The target is the head decoration protein D of bacteriophage lambda.

Target sequence: MSLGRQNALQVIHYLRIKVNFNDAGIASGVGKQWLPKGALILGTDVYIGAVFNAATTNVLLVGTVGDANNLIVAAGDVDETAVALTKGIKPTGAALGPLAAPKQVQVTYTQTGTAATAGTATIVIAYVPDNDQ

Starting nanobody, with residues counted straight along the chain: QVKLEESGGGLVQAGRSLRLSCAASEHLDSFAKVGWFRQAPGKERESVAVIYVKTGRTSYADSVKGRFTISRDNAKKTLYLQMNSLKPEDTAVYYCAALGRDYYPEYSWGQGTQVTVSS

Computed backbone of the complex, before any changes:
Amino acid sequence: MSLGRQNALQVIHYLRIKVNFNDAGIASGVGKQWLPKGALILGTDVYIGAVFNAATTNVLLVGTVGDANNLIVAAGDVDETAVALTKGIKPTGAALGPLAAPKQVQVTYTQTGTAATAGTATIVIAYVPDNDQ
Amino acid sequence: QVKLEESGGGLVQAGRSLRLSCAASEHLDSFAKVGWFRQAPGKERESVAVIYVKTGRTSYADSVKGRFTISRDNAKKTLYLQMNSLKPEDTAVYYCAALGRDYYPEYSWGQGTQVTVSS
């Protein structure tokens, strides 16, 4: 019996992504989990668990591979240098509205000055899939 | 191109105050971050104070907390640094900086203004 149909339609999906300051390739962008075609991103939360501590600048961005690197989390949306949870970051551009294709989440961290020795972030993307059939 | 121009530097006795200004060519709300950095001779450029434009949150280096205050006047497109209780260790070239909000954002830098604190 398919009485669970309404419950399946009401389930919000999450991608939970962890990055460290020194993840291989993070300065150019690291591909993470995938969002399906038609996914509607409801918002993104970012927890800075350890301060990103490069001497001069620290910039964390989240986008999708093949698009701009900041469509999900843009510069200035989070303070990379304080332990905190930032909630409800809104997507922009190609990440706004139902996705036109499957997209791999990309996380970029760039730094200047004496290299960071610490920095962690947990990124939680809340979305609903396209199940309107 | 974003242009940033610092002013207000000079020679000042320890324990005294100085206020730096930075005139921007664009409205400050167009940036993701705006801030002050400094570089002492033989040292790396370091962050002093930053405003996260979207939230208004401020962040300060530990060495200046309680003594320095960053502020802005959006109508004048001007960023300020109020420096109180100055110490000889604060001697540096001070730079105004702004981080863009576009794709692949980069910092824009001013030319710098010298602050010298004598004992």
């Amino acid at each position: 019996m398919s009485l669970g149909r309404q419950n399946a339609l009401q389930v919000i999906h999450y991608l939970r992504i962890k990055v460290n300051f020194n993840d291989a390739g993070i300065a150019s962008g690291v591909g993470k989990q995938w969002l399906p075609k038609g996914a509607l991103i409801l918002g993104t939360d970012v927890y800075i668990g350890a301060v990103f501590n490069a001497a001069t600048t620290n910039v964390l961005l989240v986008g999708t591979v093949g698009d701009a690197n900041n469509l999900i989390v843009a510069a200035g949306d989070v303070d990379e240098t304080a332990v905190a949870l930032t909630k409800g970051i809104k997507p922009t551009g190609a990440a706004l509205g139902p996705l036109a294709a499957p997209k791999q989440v990309q996380v970029t961290y760039t730094q200047t000055g004496t290299a960071a020795t610490a920095g962690t972030a947990t990124i939680v993307i809340a979305y609903v899939p396209d199940n309107d059939q | 191109q974003v242009k940033l121009e610092e002013s207000g530097g000079g020679l000042v006795q320890a324990g005294r105050s100085l206020r730096l200004s930075c005139a921007a060519s664009e409205h400050l709300d167009s940036f993701a971050k705006v801030g002050w950095f400094r570089q002492a001779p033989g040292k790396e450029r370091e962050s002093v104070a930053v405003i996260y434009v979207k939230t208004g949150r401020t962040s300060y280096a530990d060495s200046v907390k309680g003594r320095f205050t960053i502020s802005r006047d959006n109508a004048k497109k001007t960023l300020y640094l109020q420096m109180n209780s100055l110490k000889p260790e604060d001697t540096a070239v001070y730079y105004c900086a702004a981080l863009g909000r576009d794709y692949y954002p980069e910092y824009s830098w001013g030319q710098g203004t010298q602050v010298t604190v004598s004992s």

Nothing here has been made or tested in a lab: every structure and every binding outcome is a computed prediction, and whether any of these designs really binds is unknown.

## Round 1: S59A

Does S59A impair binding of this nanobody to the target? No; binding is predicted to stay about the same, and the starting design remains the incumbent. S59 sits in CDR2, where it only grazes the target's D79. A59 makes no lasting contact at all, and E44, in the framework, stops packing against the target's T114. The serine was probably contributing little, so trimming its hydroxyl costs little.

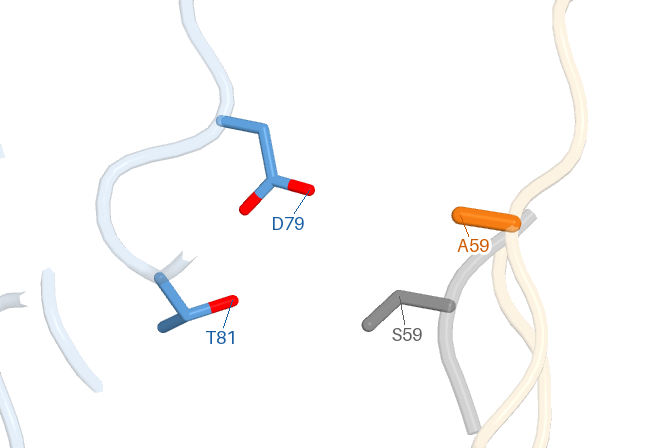
S59A in CDR2, shown with the target's D79 and T81; the old side chain is gray, the new one orange and the target blue. Dashes in these pictures mark polar contacts in a single prediction; only those that persist from model to model count as bonds in the text.

## Round 2: P105Y

Does P105Y render the nanobody less effective at binding the target? Yes, far less effective by prediction, so P105 stays. This CDR3 proline rests against L61 and A75 on the target, and Y105 touches the same two residues. The contacts therefore don't explain the size of the drop. One possible reason is that tyrosine is bulkier and lacks proline's rigid ring.

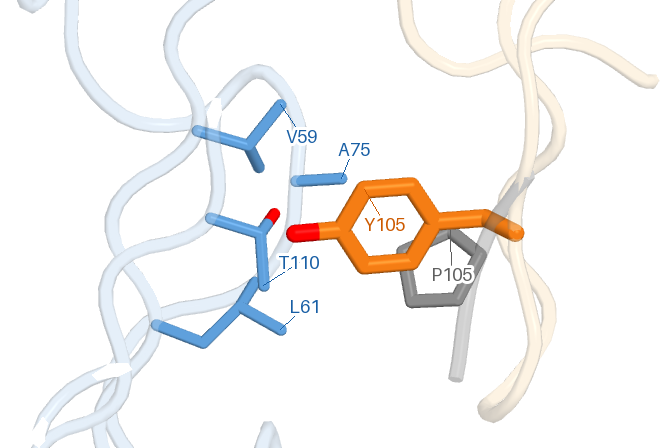
P105Y in CDR3, near the target's V59, L61, A75 and T110.

## Round 3: Y52K

Y52K would impair recognition of the target. True? True, recognition is predicted to be impaired, and the incumbent keeps its tyrosine. In CDR2, Y52 packs on the target's G76 and D79 and hydrogen-bonds to D79. K52 merely brushes G76, V78 and D79. Lysine's positive charge ought to suit an acidic neighbor, but here it doesn't seem to make up for the lost aromatic ring.

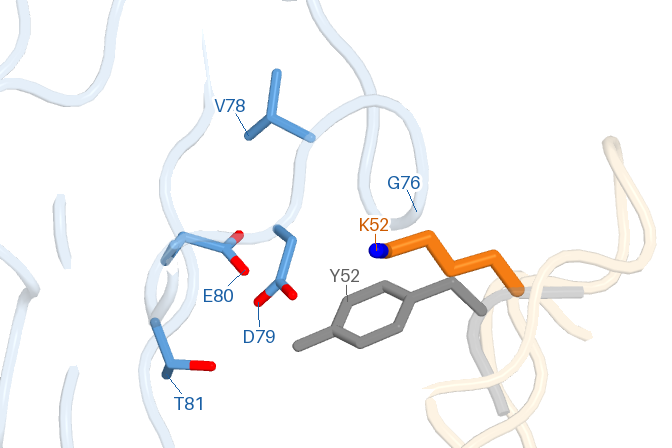
Y52K in CDR2, facing the target's G76, V78, D79, E80 and T81.

## Round 4: Y104N/Y107F

Do Y104N/Y107F, both in CDR3, impair binding? No; binding is predicted to hold about level, and the pair is not carried forward. Y104 packs on the target's N69, whereas N104 hydrogen-bonds to that residue, once through its own backbone. F107 still packs on T57, as Y107 does. Polar contact may be standing in for packing at 104, while the hydroxyl at 107 looks dispensable, though the two mutations are only seen together.

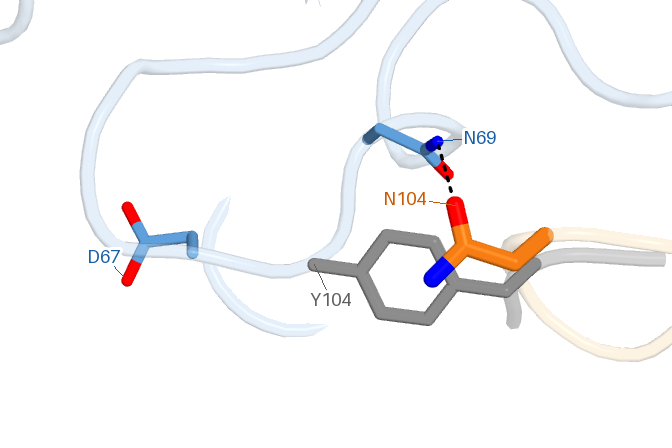
Y104N in CDR3, beside the target's D67 and N69.

## Round 5: Y52I/G100W

Does the pair Y52I/G100W, in CDR2 and CDR3, make the nanobody less effective? Yes, less effective by prediction, and the incumbent stands. I52 still packs on the target's G76 and D79 but loses the hydrogen bond to D79. W100 grazes A75 no more firmly than the glycine does, despite its size. Isoleucine's lack of an aromatic ring may matter, but the pair doesn't show which mutation does the harm.

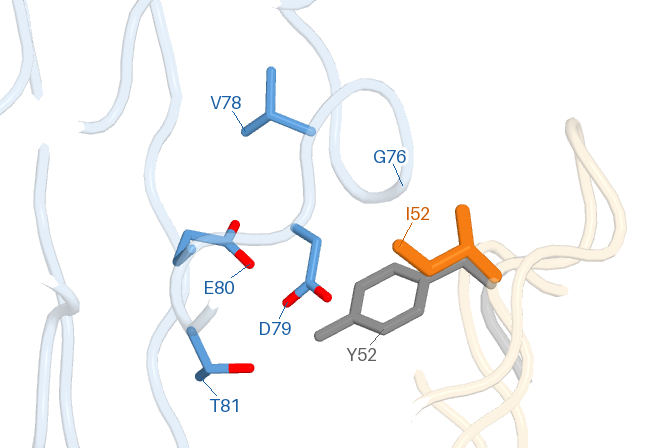
Y52I in CDR2, with the target's G76, V78, D79, E80 and T81.

## Round 6: K54L

K54L would impair recognition of the target. True? True, the prediction is for weaker recognition, and K54 remains in the incumbent. This CDR2 lysine forms a salt bridge with the target's D77. L54 only skims that aspartate. The likely reason is simple: leucine has no charge to pair with an acidic residue.

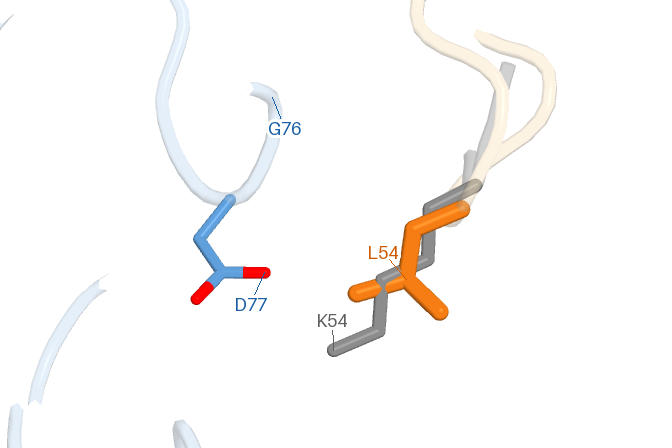
K54L in CDR2, opposite the target's G76 and D77.

## Round 7: Y52K/R57Y

Do Y52K/R57Y, both in CDR2, impair binding? Yes, binding is predicted to suffer, and neither mutation is kept. K52 packs on the target's D79 but no longer on G76. R57 has a salt bridge with D79 that Y57 cannot replace, and Y57 finds no lasting contact. Y103 picks up packing on D67, which evidently isn't enough. Y52K is already predicted to hurt alone, so the share due to R57Y is unclear.

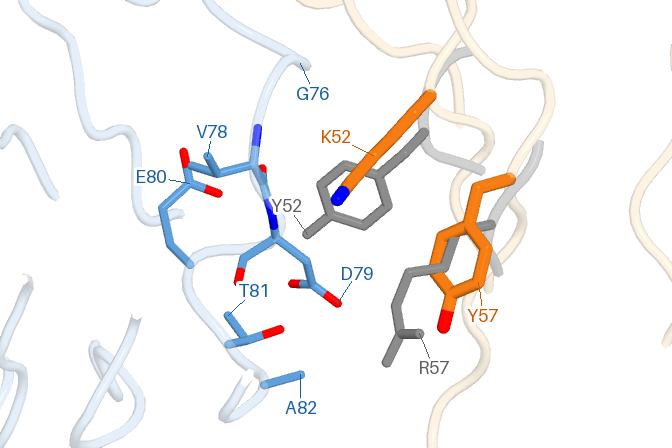
Y52K and R57Y in CDR2, near the target's G76, V78, D79, E80, T81 and A82.

## Round 8: Y52K/P105G

Is the nanobody less effective with Y52K/P105G, one mutation in CDR2 and one in CDR3? Yes, it is predicted to bind less well, and the incumbent is unchanged. K52 loses steady contact with the target, and G105 just grazes V59 and A75. The salt bridge to D77 changes hands, from K54 to R101, which also hydrogen-bonds to the backbone of A75. With almost no side chain, glycine probably offers too little to pack, but the pair can't separate its effect from that of K52.

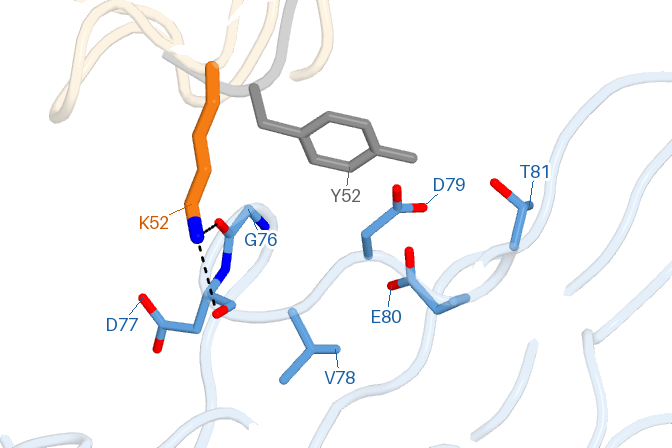
Y52K in CDR2, with the target's G76, D77, V78, D79, E80 and T81.

## Round 9: R57V/Y104H

R57V/Y104H, in CDR2 and CDR3, would impair recognition of the target. True? True, recognition is predicted to weaken, so both original residues stay. V57 gives up the salt bridge with the target's D79, and H104 gives up the packing on N69; neither finds a steady replacement. Valine's lack of charge is a plausible cause, though the loss at 104 could contribute.

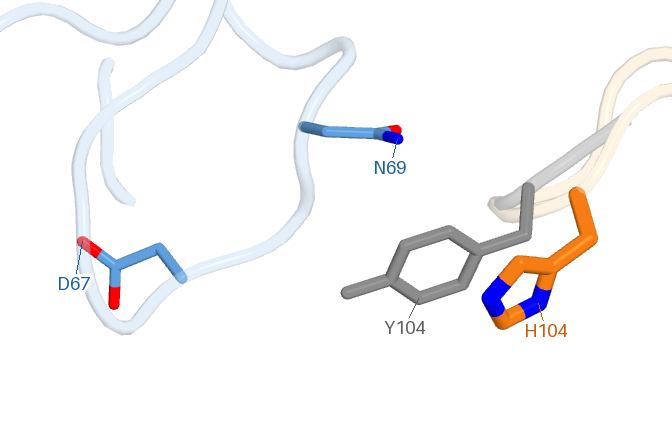
Y104H in CDR3, beside the target's D67 and N69.

## Round 10: Y52H/G100F

Do Y52H/G100F, in CDR2 and CDR3, impair binding? Yes, they are predicted to, and the incumbent holds. H52 looks busy: it packs on the target's G76, V78 and D79 and hydrogen-bonds to the backbone of G76 and V78. F100 still only grazes A75. Elsewhere, R101 gains a salt bridge with D77 and S47 a backbone hydrogen bond with A55, while E44 loses its packing on T114 and one hydrogen bond to it. The contact changes are mixed and don't clearly explain the result.

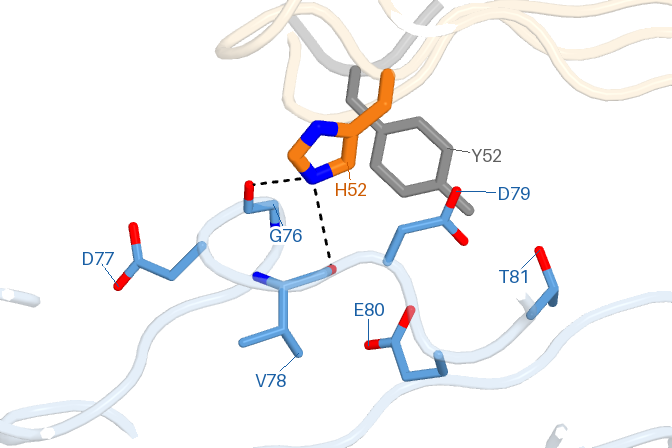
Y52H in CDR2, near the target's G76, D77, V78, D79, E80 and T81.

## Round 11: A32K/P105A

Does A32K/P105A, in CDR1 and CDR3, render the nanobody less effective? Yes, far less effective by prediction, and neither mutation is adopted. In the incumbent, A32 packs on the target's A75, and P105 on L61 and A75. With both changed, the model settles on no reliable binding arrangement, so there are no new contacts to interpret. A long, charged lysine may not fit where a small alanine sits, but the pair leaves the blame unassigned.

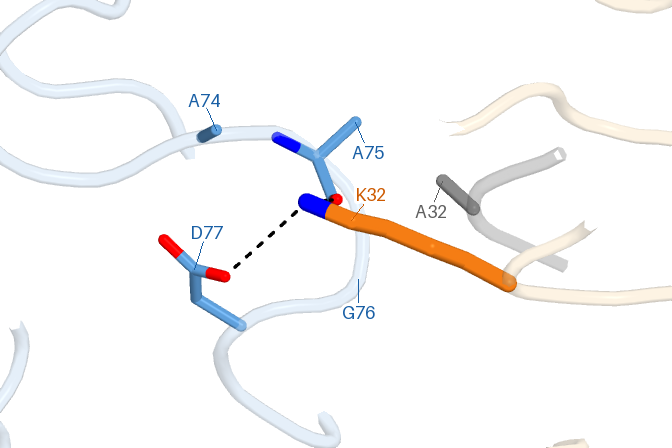
A32K in CDR1, with the target's A74, A75, G76 and D77.

## Round 12: A32L/R57N

A32L/R57N, in CDR1 and CDR2, would impair recognition of the target. True? True, and the predicted loss is large; the incumbent remains. A32 packs on the target's A75, and R57 pairs with D79. Again the model finds no trustworthy arrangement once both change. Leucine's extra bulk and asparagine's missing charge are both plausible causes, and this round can't choose between them.

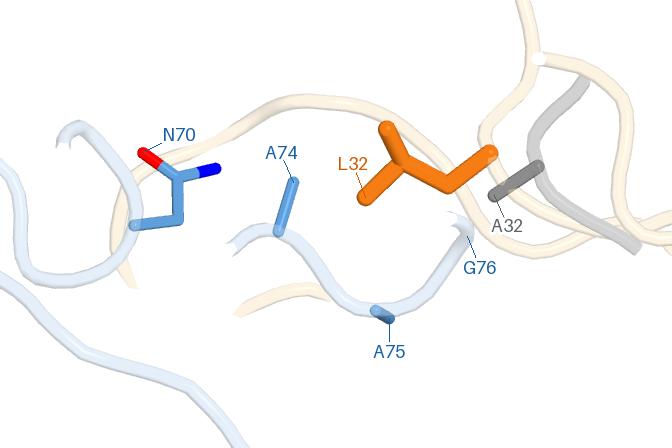
A32L in CDR1, near the target's N70, A74, A75 and G76.

## Round 13: S59K

Does S59K impair binding? No, it is predicted to improve binding by a wide margin, and it becomes the new incumbent. S59 grazes the target's D79. K59 packs on that aspartate, forms a salt bridge with it, and hydrogen-bonds to both the backbone and the side chain of T81. A long, positively charged side chain likely suits this acidic spot, where a short serine or alanine can do little.

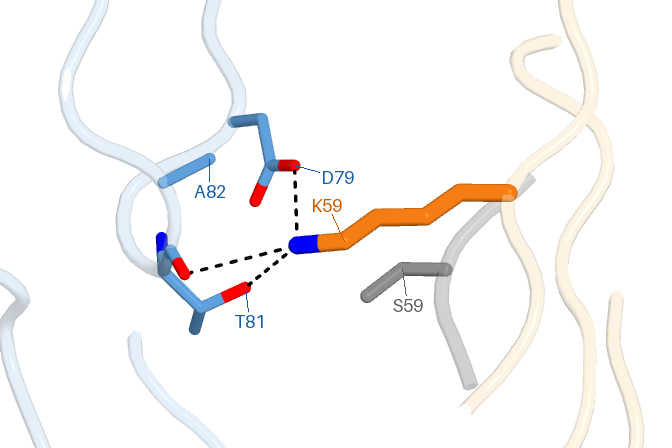
S59K in CDR2, reaching the target's D79, T81 and A82.

## Round 14: Y52F/Y104P

With K59 in place, do Y52F/Y104P, in CDR2 and CDR3, render the nanobody less effective? No, more effective by prediction, and both are carried forward. F52 keeps the packing on the target's G76 and D79 but drops the hydrogen bond to D79. P104 loses steady contact, while Y103 gains packing on N70. The aromatic ring may matter more at 52 than the hydroxyl, though the gain belongs to the pair and can't be divided.

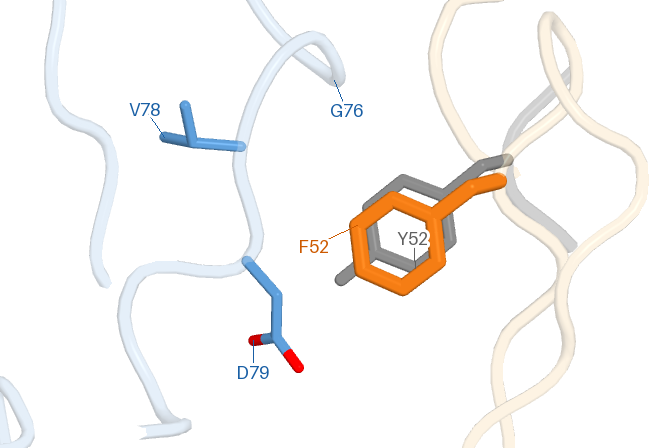
Y52F in CDR2, against the target's G76, V78 and D79.

## Round 15: R101Y/Y103W

R101Y/Y103W, both in CDR3, would impair recognition of the target. True? Not true; recognition is predicted to improve, and the pair joins the incumbent. R101 only brushes the target's N70, whereas Y101 hydrogen-bonds to it through its backbone and packs on A74. Y103 packs on A68, N69 and N70; W103 keeps N69 and moves onto L61, T108 and T110. P105 shifts too, trading A75 for V59 and T110. Tryptophan's larger aromatic surface plausibly helps, but the two mutations aren't separated.

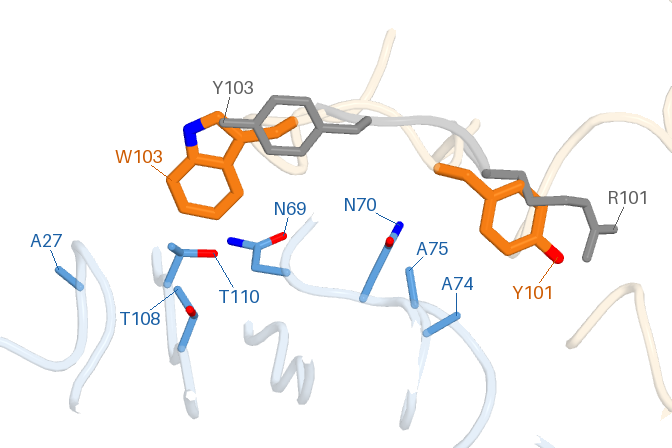
R101Y and Y103W in CDR3, with the old binder laid onto the new pose, near the target's A27, N69, N70, A74, A75, T108 and T110.

## Round 16: A32L

Does A32L, now on its own, impair binding? Yes, severely by prediction, and A32 stays. The CDR1 alanine packs on the target's A75; with leucine there, the model again reaches no dependable arrangement. Leucine is greasy like alanine but larger, so lack of room is the likeliest reason.

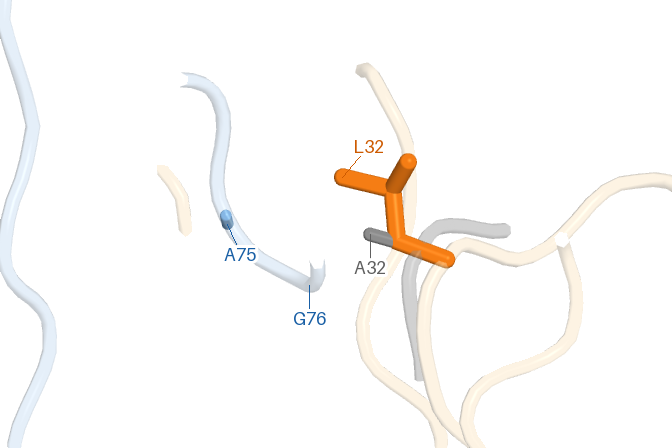
A32L in CDR1, facing the target's A75 and G76.

## Round 17: Y101L

Does Y101L render the nanobody less effective? No; it is predicted to be about equally effective, so the incumbent keeps Y101. L101, in CDR3, retains the backbone hydrogen bond to the target's N70 but loses the packing on A74. Around it, W103 swaps T108 and T110 for A68 and N70, P105 regains A75, and E44 lets go of G113. These gains and losses may roughly cancel.

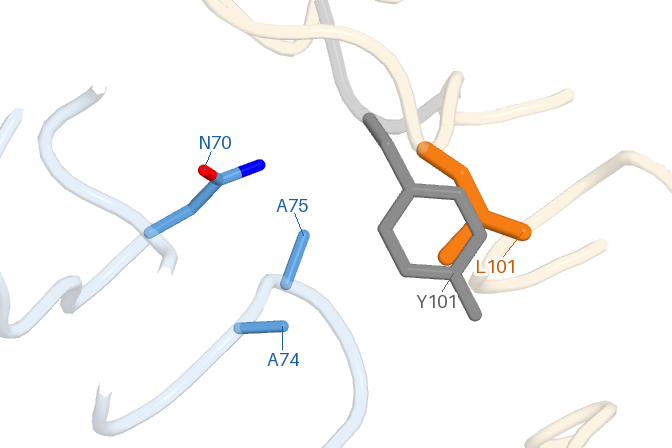
Y101L in CDR3, near the target's N70, A74 and A75.

## Round 18: Y101E

Y101E would impair recognition of the target. True? True, recognition is predicted to weaken, and Y101 is kept. E101 holds the same backbone hydrogen bond to the target's N70 and, like leucine, loses A74. W103 releases T108 and T110, and P105 trades V59 for A75. Since leucine is tolerated, the negative charge is the likelier problem, with the target's acidic D77 in the same loop as A74.

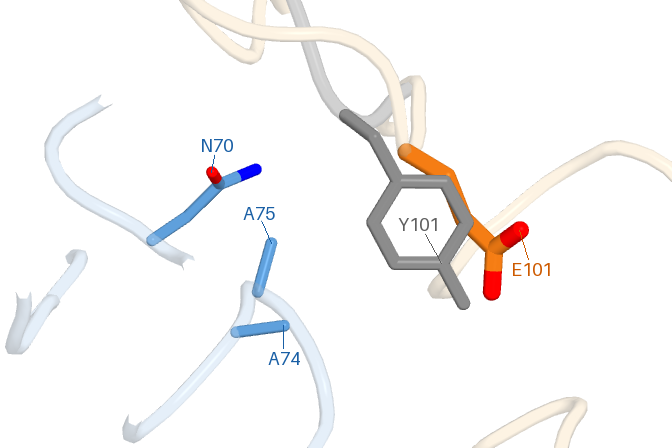
Y101E in CDR3, near the target's N70, A74 and A75.

## What this target wants from a binder

The overall best is the incumbent from round 15, carrying Y52F/S59K/R101Y/Y103W/Y104P and predicted to bind far better than the starting design: QVKLEESGGGLVQAGRSLRLSCAASEHLDSFAKVGWFRQAPGKERESVAVIFVKTGRTKYADSVKGRFTISRDNAKKTLYLQMNSLKPEDTAVYYCAALGYDWPPEYSWGQGTQVTVSS

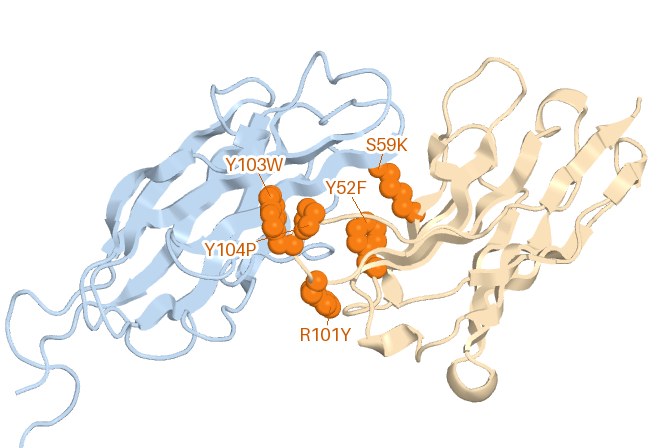
The whole final complex, with the target pale blue, the binder pale orange and the side chains that differ from the start as orange spheres.

The predictions favor positive charge against the target's acidic loop. K59 reaches D79 and T81, and K54 pairs with D77; each is supported by a mutation tested alone. R57 was replaced only alongside other mutations, always with a loss, so its importance is less certain.

Position 52 favors a large aromatic side chain packed on G76 and D79. Lysine is predicted to hurt there even alone, and isoleucine and histidine fare poorly in pairs. Phenylalanine appears in a winning pair, so the hydroxyl seems unnecessary, at least with K59 present.

Position 32 calls for something small: leucine alone is predicted to be ruinous beside A75. Proline is the safest choice at 105, since tyrosine fails alone and glycine and alanine fail in pairs. In CDR3, W103 offers a broad aromatic surface to L61, N69, T108 and T110, although its benefit was only seen together with R101Y. Position 101 accepts tyrosine or leucine but not glutamate, and 104 looks fairly tolerant.

What to avoid, then, is bulk at 32, negative charge at 101, and the loss of positive charge at 54. Nor is a longer contact list a guarantee: histidine at 52 gains contacts in a pair that is still predicted to bind less well.